The target is a bacterial GntR family transcriptional regulator.

Target sequence: MAKQKKFMQIYEAMKEDILNGQIQYGEQITYEHDLVQLYQSSRATVRKALDLLALAGMIQKIHGTGSLVISQEVTEFPFSALVRFHEM

Starting minibinder sequence: SEESEEAEEAFKRYLKRQKKRFMDLIEEIIEMLEEEGDEEAAEVLREIARKIAKAFKMVMEYFEKFELSSEQVERIRDYIDDRVEVAERLKNQ

Backbone model:
């Protein structure tokens, strides 16, 4: 049945892996070509899923290197880490 | 100081401008997805948009109560600019 588009399937699968800790905070997501093979999809489809994860605030793309997991929660602003207003 | 207050107000204007830009981009993407029949993806983006709007509100409320350092402002700018850039890429796909 299906009928969820492939990029959404990849997004939800990777989001679940981040949420349940199979891909941990600070861990580098494998490269696009490996994801193409893993999910049997196109490069454009993989990129769209990764862009959606980045928009959700769960990963950050690093040009030429790949993506890092920066949050295990959807779109939560990492306020404490960015602001450090109670530094001692 | 007067210079610190001016910098804070400039940053607040930046936050409002970037929030508007981000929400306009997301709305365009949602409309494109709906036109393509991708209602499930559009709903995911609506959820993301709601959480990001809440995050912008929280940042604004924080800076009504606390002074900003240059380092704090820069880290928040970098984060927000990156999110807007991702939305721009996603729209252009």
């Amino acid at each position: 049945m299906a009928k969820q588009k492939k990029f959404m399937q990849i997004y939800e699968a990777m989001k679940e892996d981040i949420l349940n800790g199979q891909i941990q905070y600070g861990e580098q997501i494998t490269y696009e070509h490996d994801l193409v093979q893993l999910y049997q999809s196109s490069r454009a489809t993989v990129r769209k899923a990764l862009d959606l994860l980045a928009l959700a605030g769960m990963i950050q793309k690093i040009h030429g290197t790949g993506s890092l997991v920066i949050s295990q929660e959807v779109t939560e602003f990492p306020f404490s880490a960015l602001v450090r207003f109670h530094e001692m | 100081s007067e210079e610190s207050e001016e910098a804070e107000e400039a940053f607040k204007r930046y936050l409002k401008r970037q929030k508007k830009r981000f929400m306009d981009l997301i709305e365009e993407i949602i409309e494109m997805l709906e036109e393509e029949g991708d209602e499930e993806a559009a709903e995911v983006l609506r959820e993301i948009a709601r959480k990001i709007a809440k995050a912008f509100k929280m940042v604004m409320e924080y800076f009504e109560k606390f002074e900003l350092s240059s380092e704090q402002v820069e880290r928040i700018r970098d984060y927000i600019d990156d999110r807007v850039e991702v939305a721009e890429r996603l729209k252009n796909q």

All structures and binding effects described here were predicted by computation, and none was measured.

Round 1 combined D82N, R83Q and V86A, which were predicted to make the binder more potent than its parent, the starting design. All three lay in helix 3. Asp82 had only grazed target Gln60, whereas Asn82 rested against it and hydrogen-bonded to the backbone of target Ile59 and Lys61; an amide, unlike a carboxylate, can donate hydrogen bonds as well as accept them. Position 83 moved its backbone hydrogen bond from target Ala54 to Leu55, and Ala86 kept touching both while losing target Asp51. The three substitutions were carried forward together as the new parent.

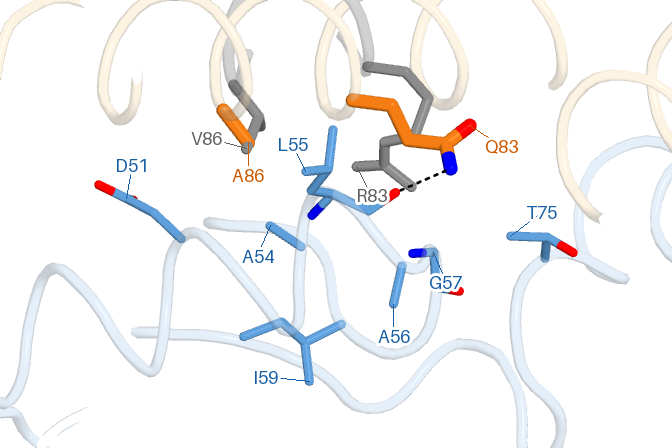
R83Q and V86A, with old side chains in gray, new ones in orange, and target residues including Asp51, Ala54, Leu55 and Gly57 in blue. These views use one predicted model apiece and draw its polar contacts as dashes; the description keeps to bonds found in a majority of the models.

In round 2, the predicted affinity of the N82T and A86G variant came out behind the parent's. No reliable pose emerged, so the cause is uncertain. Threonine may not reach the target backbone as Asn82 did, and glycine both removes a methyl group and tends to weaken helices. The parent was kept.

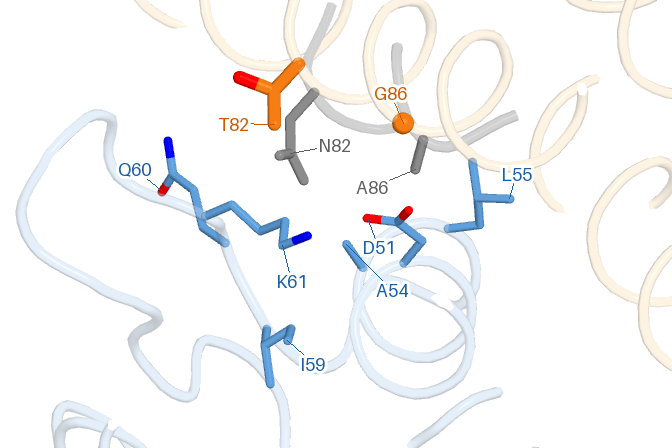
N82T and A86G near target Ala54, Leu55, Ile59, Gln60 and Lys61.

Carrying L33E in round 3, the binder was expected to attach more firmly. Leu33, in helix 1, had made no consistent contact, but Glu33 formed a salt bridge with target Lys48. That charge pair apparently outweighed the loss of packing by binder Ile26 and Leu45 on the target's leucines. L33E was carried forward.

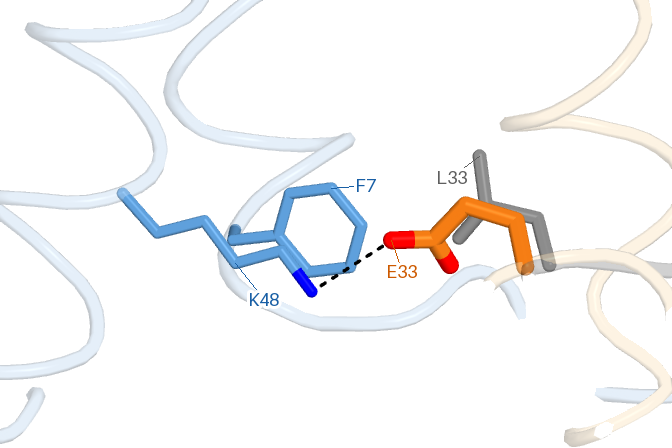
L33E beside target Phe7 and Lys48.

In round 4, the form with I80G and A87L performed far worse than the parent in the prediction. In helix 3, Ile80 had leaned on target Phe77, and Ala87 had brushed target Leu55. The variant could not be placed with confidence and was dropped. Glycine may have loosened the helix, or leucine may have crowded a tight space.

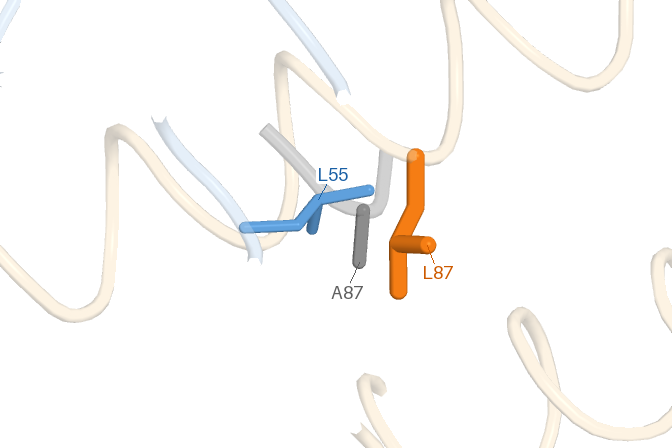
A87L beside target Leu55.

Round 5 paired Y62F with A87E, which made the modelled binder far less potent. Tyr62, in helix 2, had only skimmed target Phe79 and Leu82. With no dependable pose, the new contacts are unknown. A charge beside the nonpolar target Leu55 could be costly, and both larger residues tried at binder position 87 accompanied large losses, though neither was tested alone. The parent stood.

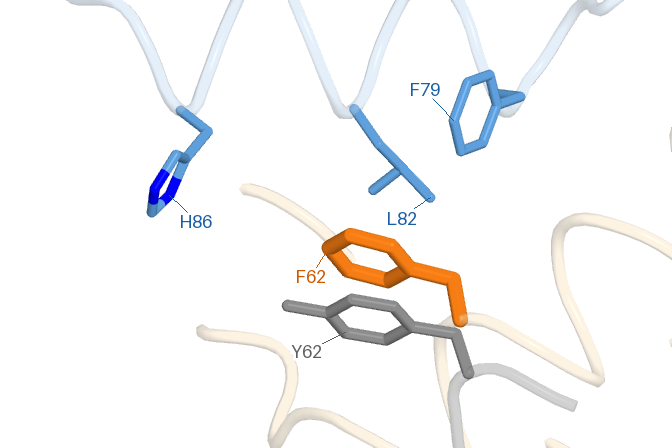
Y62F near target Phe79, Leu82 and His86.

In round 6, the computed affinity of the Q83R variant came out about even with the parent's. The restored arginine hydrogen-bonded to the backbone of target Ala54 and Ile59 in place of Leu55, and still lay against target Gly57. This suggests that the gain in round 1 owed more to D82N, V86A or both. Gln83 stayed.

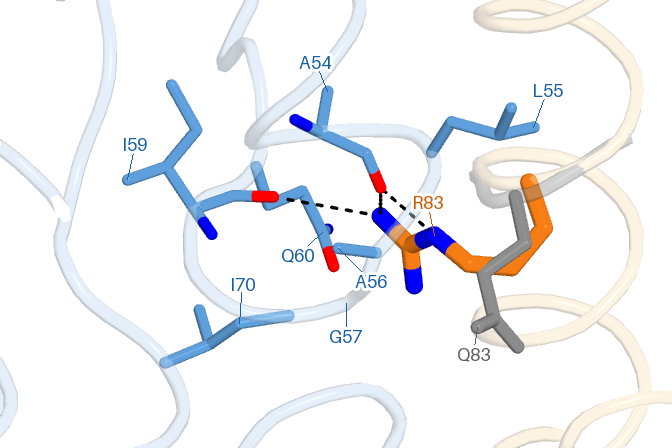
Q83R near target Ala54, Leu55, Gly57 and Ile59.

With L68V in round 7, the binder was predicted to hold on about as firmly as before. Leu68, in the loop between helices 2 and 3, had touched target Leu82, while the shorter valine found no steady partner. Binder Ile26 regained target Leu55, so the loop contact was perhaps minor or compensated. Leu68 was retained.

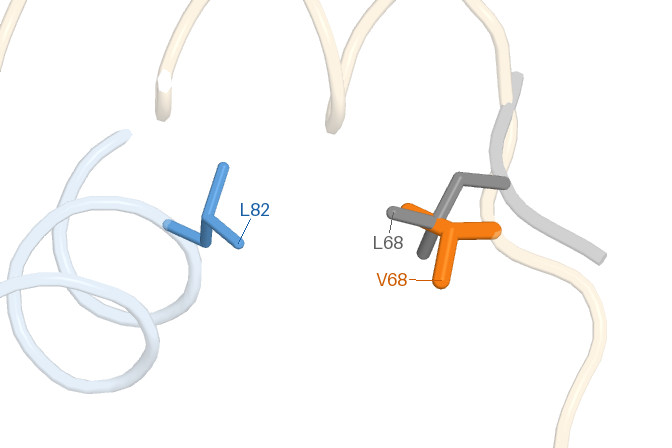
L68V beside target Leu82.

In round 8, the I48V form was computed to bind worse than the parent. Val48, in helix 2, still met target Leu55 and Ala56, as isoleucine had, but binder Glu40 and Val44 lost target Met8 amid other small rearrangements. With one carbon fewer, valine probably filled this hydrophobic patch less well. It was not adopted.

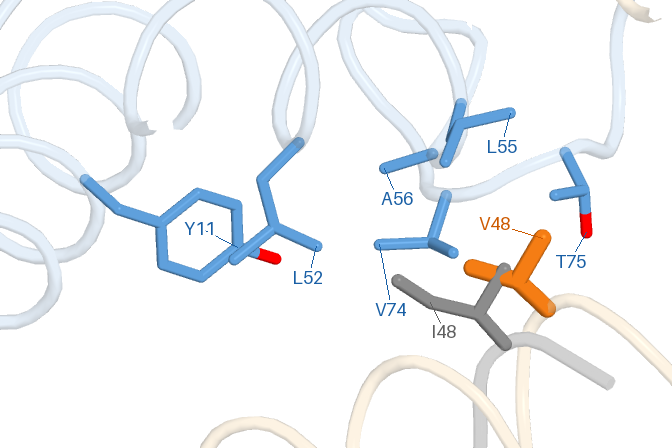
I48V among target Tyr11, Leu52, Leu55 and Ala56.

Round 9 introduced F22L and Y62E, which raised the binder's predicted potency. The local contacts do not explain this: Leu22, in helix 1, only grazed target Leu55, where phenylalanine had packed, and Glu62 gave up tyrosine's faint contacts with target Phe79 and Leu82. The benefit may have arisen elsewhere, as binder Ile26 and Leu45 regained target Leu55 and Leu52, respectively, and binder Glu36 replaced Asp38 in a salt bridge to target Lys5. Both substitutions joined the parent.

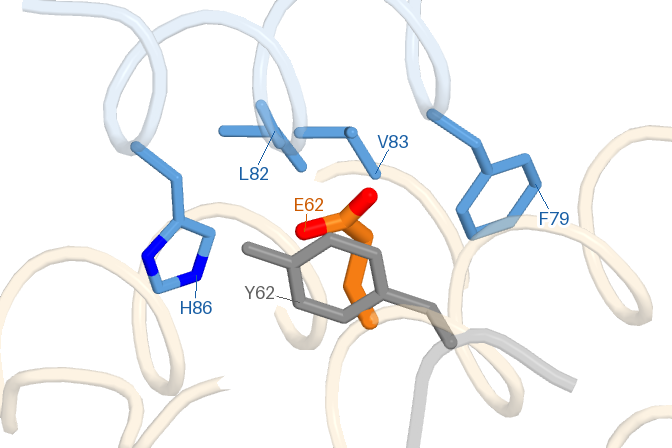
Y62E near target Phe79, Leu82, Val83 and His86.

In round 10, the modelled affinity of the Q83M variant was about level with the parent's. Methionine traded glutamine's hydrogen bond to the backbone of target Leu55 for packing against the same residue. Position 83 thus seemed to accept long side chains whether charged, polar or nonpolar. The parent was unchanged.

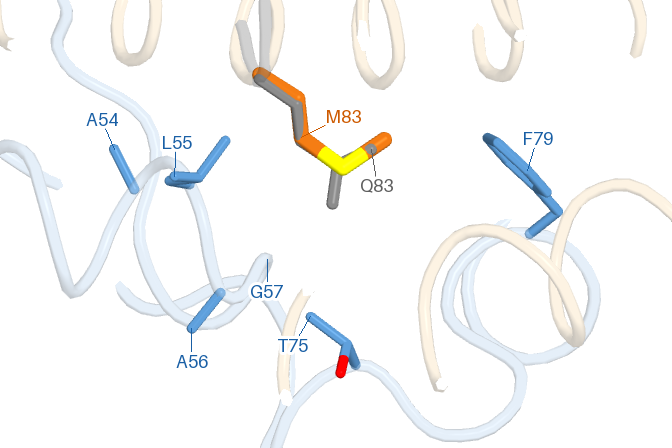
Q83M near target Ala54, Leu55, Ala56 and Gly57.

Carrying L22H and A55D in round 11, the binder was expected to attach with roughly equal firmness. His22, like leucine, made only glancing contact with target Leu55. In helix 2, Ala55 had brushed target Phe79, and Asp55 lay against target Phe77, an aromatic ring that probably offered a carboxylate little. Neither substitution was kept.

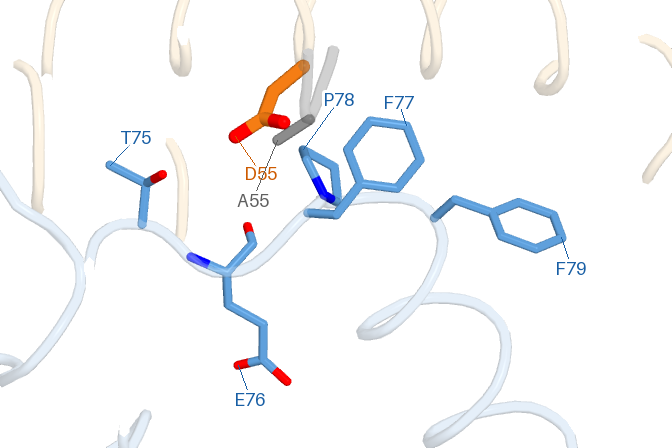
A55D beside the target stretch from Thr75 to Phe79.

In round 12, the form with K51R and A55G outperformed the parent in predicted binding. Both positions lay in helix 2, facing a target loop. Lys51 had rested on target Val74 and Thr75, whereas Arg51 met Val74 and Glu76. Gly55 lightly touched target Glu76 and Phe77, and binder Ile76 gained target Phe77, although binder Leu90 lost target Leu52 and Leu55. Arginine may suit its acidic neighbor, or glycine may let the loop settle closer. Both were carried forward.

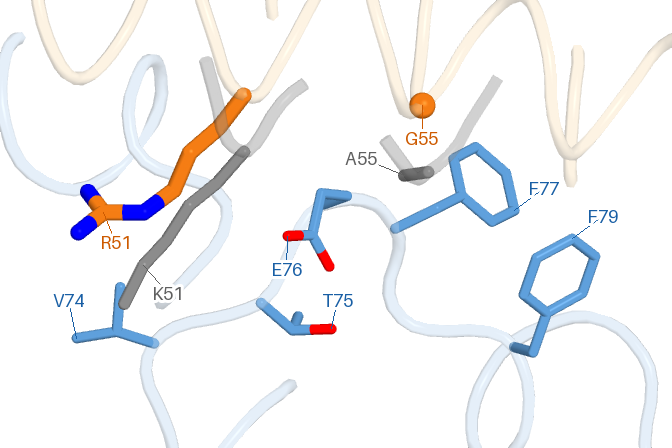
K51R and A55G near target Val74, Thr75, Glu76 and Phe77.

Round 13 brought G55S and R89V, predicted to render the binder far less potent. Ser55 made fuller contact with target Phe77 than glycine had. In helix 3, Val89 still touched target Asp51 but could not form arginine's salt bridge with it. Since position 55 had earlier tolerated alanine and aspartate, the lost charge pair is the likelier cause, though it was not isolated. The parent remained.

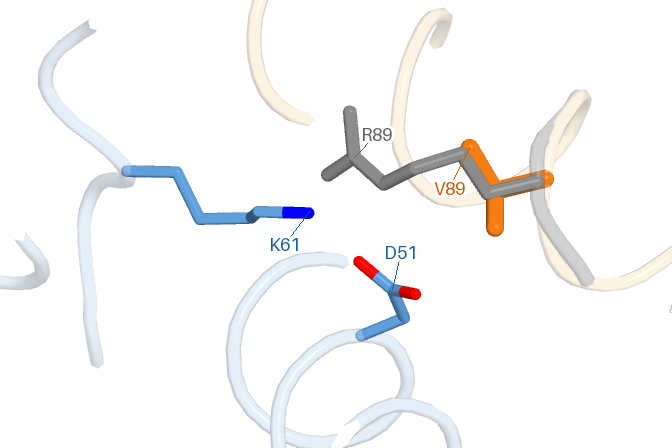
R89V near target Asp51 and Lys61.

In round 14, the computed affinity of the A41E and L90R variant fell far behind the parent's. Glu41, in helix 2, packed against target Lys5, Phe7 and Met8, where alanine had made little contact. In helix 3, Leu90 had rested on target Lys48 and Asp51, but Arg90 put a positive charge near that lysine, which also lost its salt bridge to binder Glu33. Repulsion plausibly contributed, and the pair was discarded.

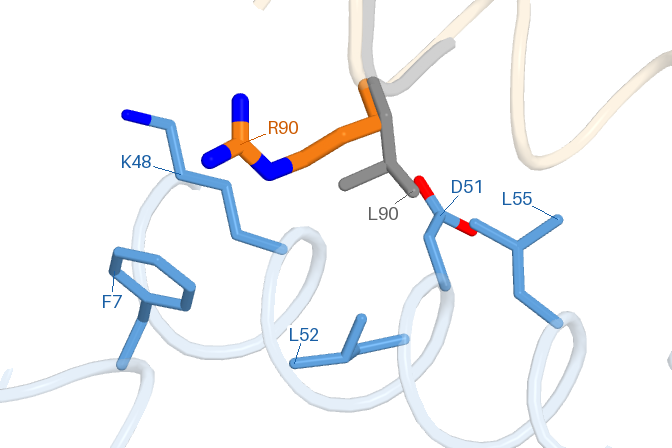
L90R near target Lys48, Asp51, Leu52 and Leu55.

With V44F and I76R in round 15, the binder was predicted to attach far less firmly. Val44, in helix 2, had sat against target Met8 and Tyr11, while Phe44 met Tyr11 and Leu52. In helix 3, position 76 moved from target Phe77 to Leu82. The pose shifted, and binder Leu45 and Ile48 both lost target Leu52. The bulky ring may have displaced its neighbors, or arginine may have suited a nonpolar site poorly. Neither was adopted.

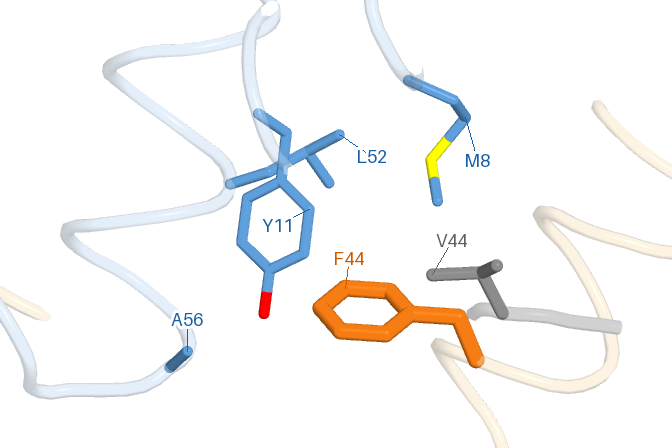
V44F among target Met8, Tyr11, Leu52 and Ala56.

In round 16, the form with R75A and Y79L was modelled as binding worse than the parent. In helix 3, Arg75 had hydrogen-bonded to the backbone of target Leu82, whereas alanine merely touched target Phe85. Tyr79 had spanned target Gly57, Ile70, Phe77, Pro78 and Leu82, and leucine kept only Phe77 and Pro78. Losing either the hydrogen bond or the broad ring could explain the decline. The parent was kept.

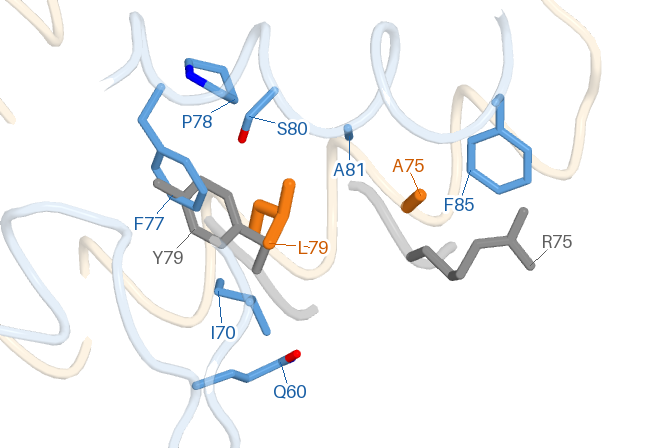
R75A and Y79L near target Ile70, Phe77, Pro78 and Phe85.

Round 17 combined V44A, Y79T and Q93W, which left the binder far less potent in the prediction. Ala44 scarcely reached valine's partners, target Met8 and Tyr11, and Thr79 exchanged tyrosine's wide footprint for target Phe79 alone. At the binder's C terminus, Trp93 kept glutamine's contact with target Lys48 and added target Ala44. That apparently could not offset the smaller side chains, and the variant was set aside.

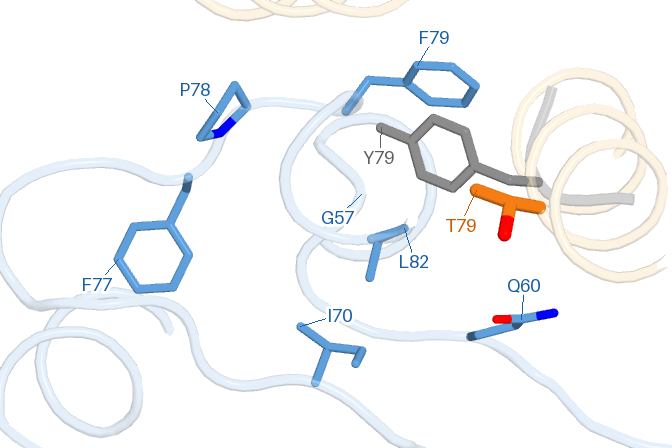
Y79T among target Gly57, Ile70, Phe77, Pro78, Phe79 and Leu82.

In round 18, the predicted affinity of the I48A and R89G variant came out far behind the parent's. Ile48 had covered target Leu52, Leu55 and Ala56, but alanine reached only Leu55. Gly89 lost the salt bridge to target Asp51 and hardly contacted it. These losses echoed rounds 8 and 13, though their shares cannot be separated. Neither substitution was kept.

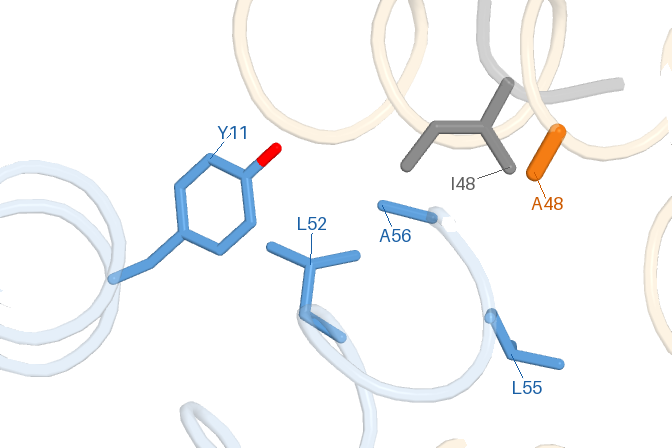
I48A among target Tyr11, Leu52, Leu55 and Ala56.

The best design overall came from round 12 and was predicted to bind far better than the start. It carried F22L, L33E, K51R, A55G, Y62E, D82N, R83Q and V86A.

Final sequence: SEESEEAEEAFKRYLKRQKKRLMDLIEEIIEMEEEEGDEEAAEVLREIARRIAKGFKMVMEEFEKFELSSEQVERIRDYIDNQVEAAERLKNQ

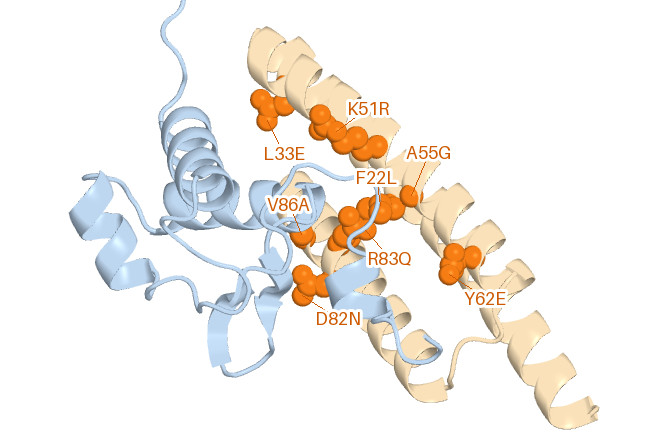
The final complex, with the target in pale blue, the binder in pale orange and side chains that differ from the start as orange spheres.

The predictions favored a binder that covers two hydrophobic regions with well-fitted side chains. On the target's helices, that meant isoleucine at binder position 48 against target Leu52, Leu55 and Ala56, and probably a medium-sized residue such as valine at 44 against target Met8 and Tyr11. Around target Phe77, it appeared to mean a broad aromatic at binder position 79 and nonpolar residues at 76 and 80.

Around these regions, the predictions favored complementary polar groups: glutamate at binder position 33 for target Lys48, arginine at 89 for target Asp51, and asparagine at 82 and arginine at 75 for the target backbone. Binder Arg51 and Gly55 were favored as a pair, while positions 22, 68 and 83 tolerated the alternatives tried.

The predictions argued against shrinking binder residues 48 or 79, markedly resizing 44, removing Arg89, placing a positive charge at 90, enlarging Ala87 or putting glycine into helix 3. Of these preferences, only those at 33 and 48 rest on single substitutions; the others are inferred from changes made together.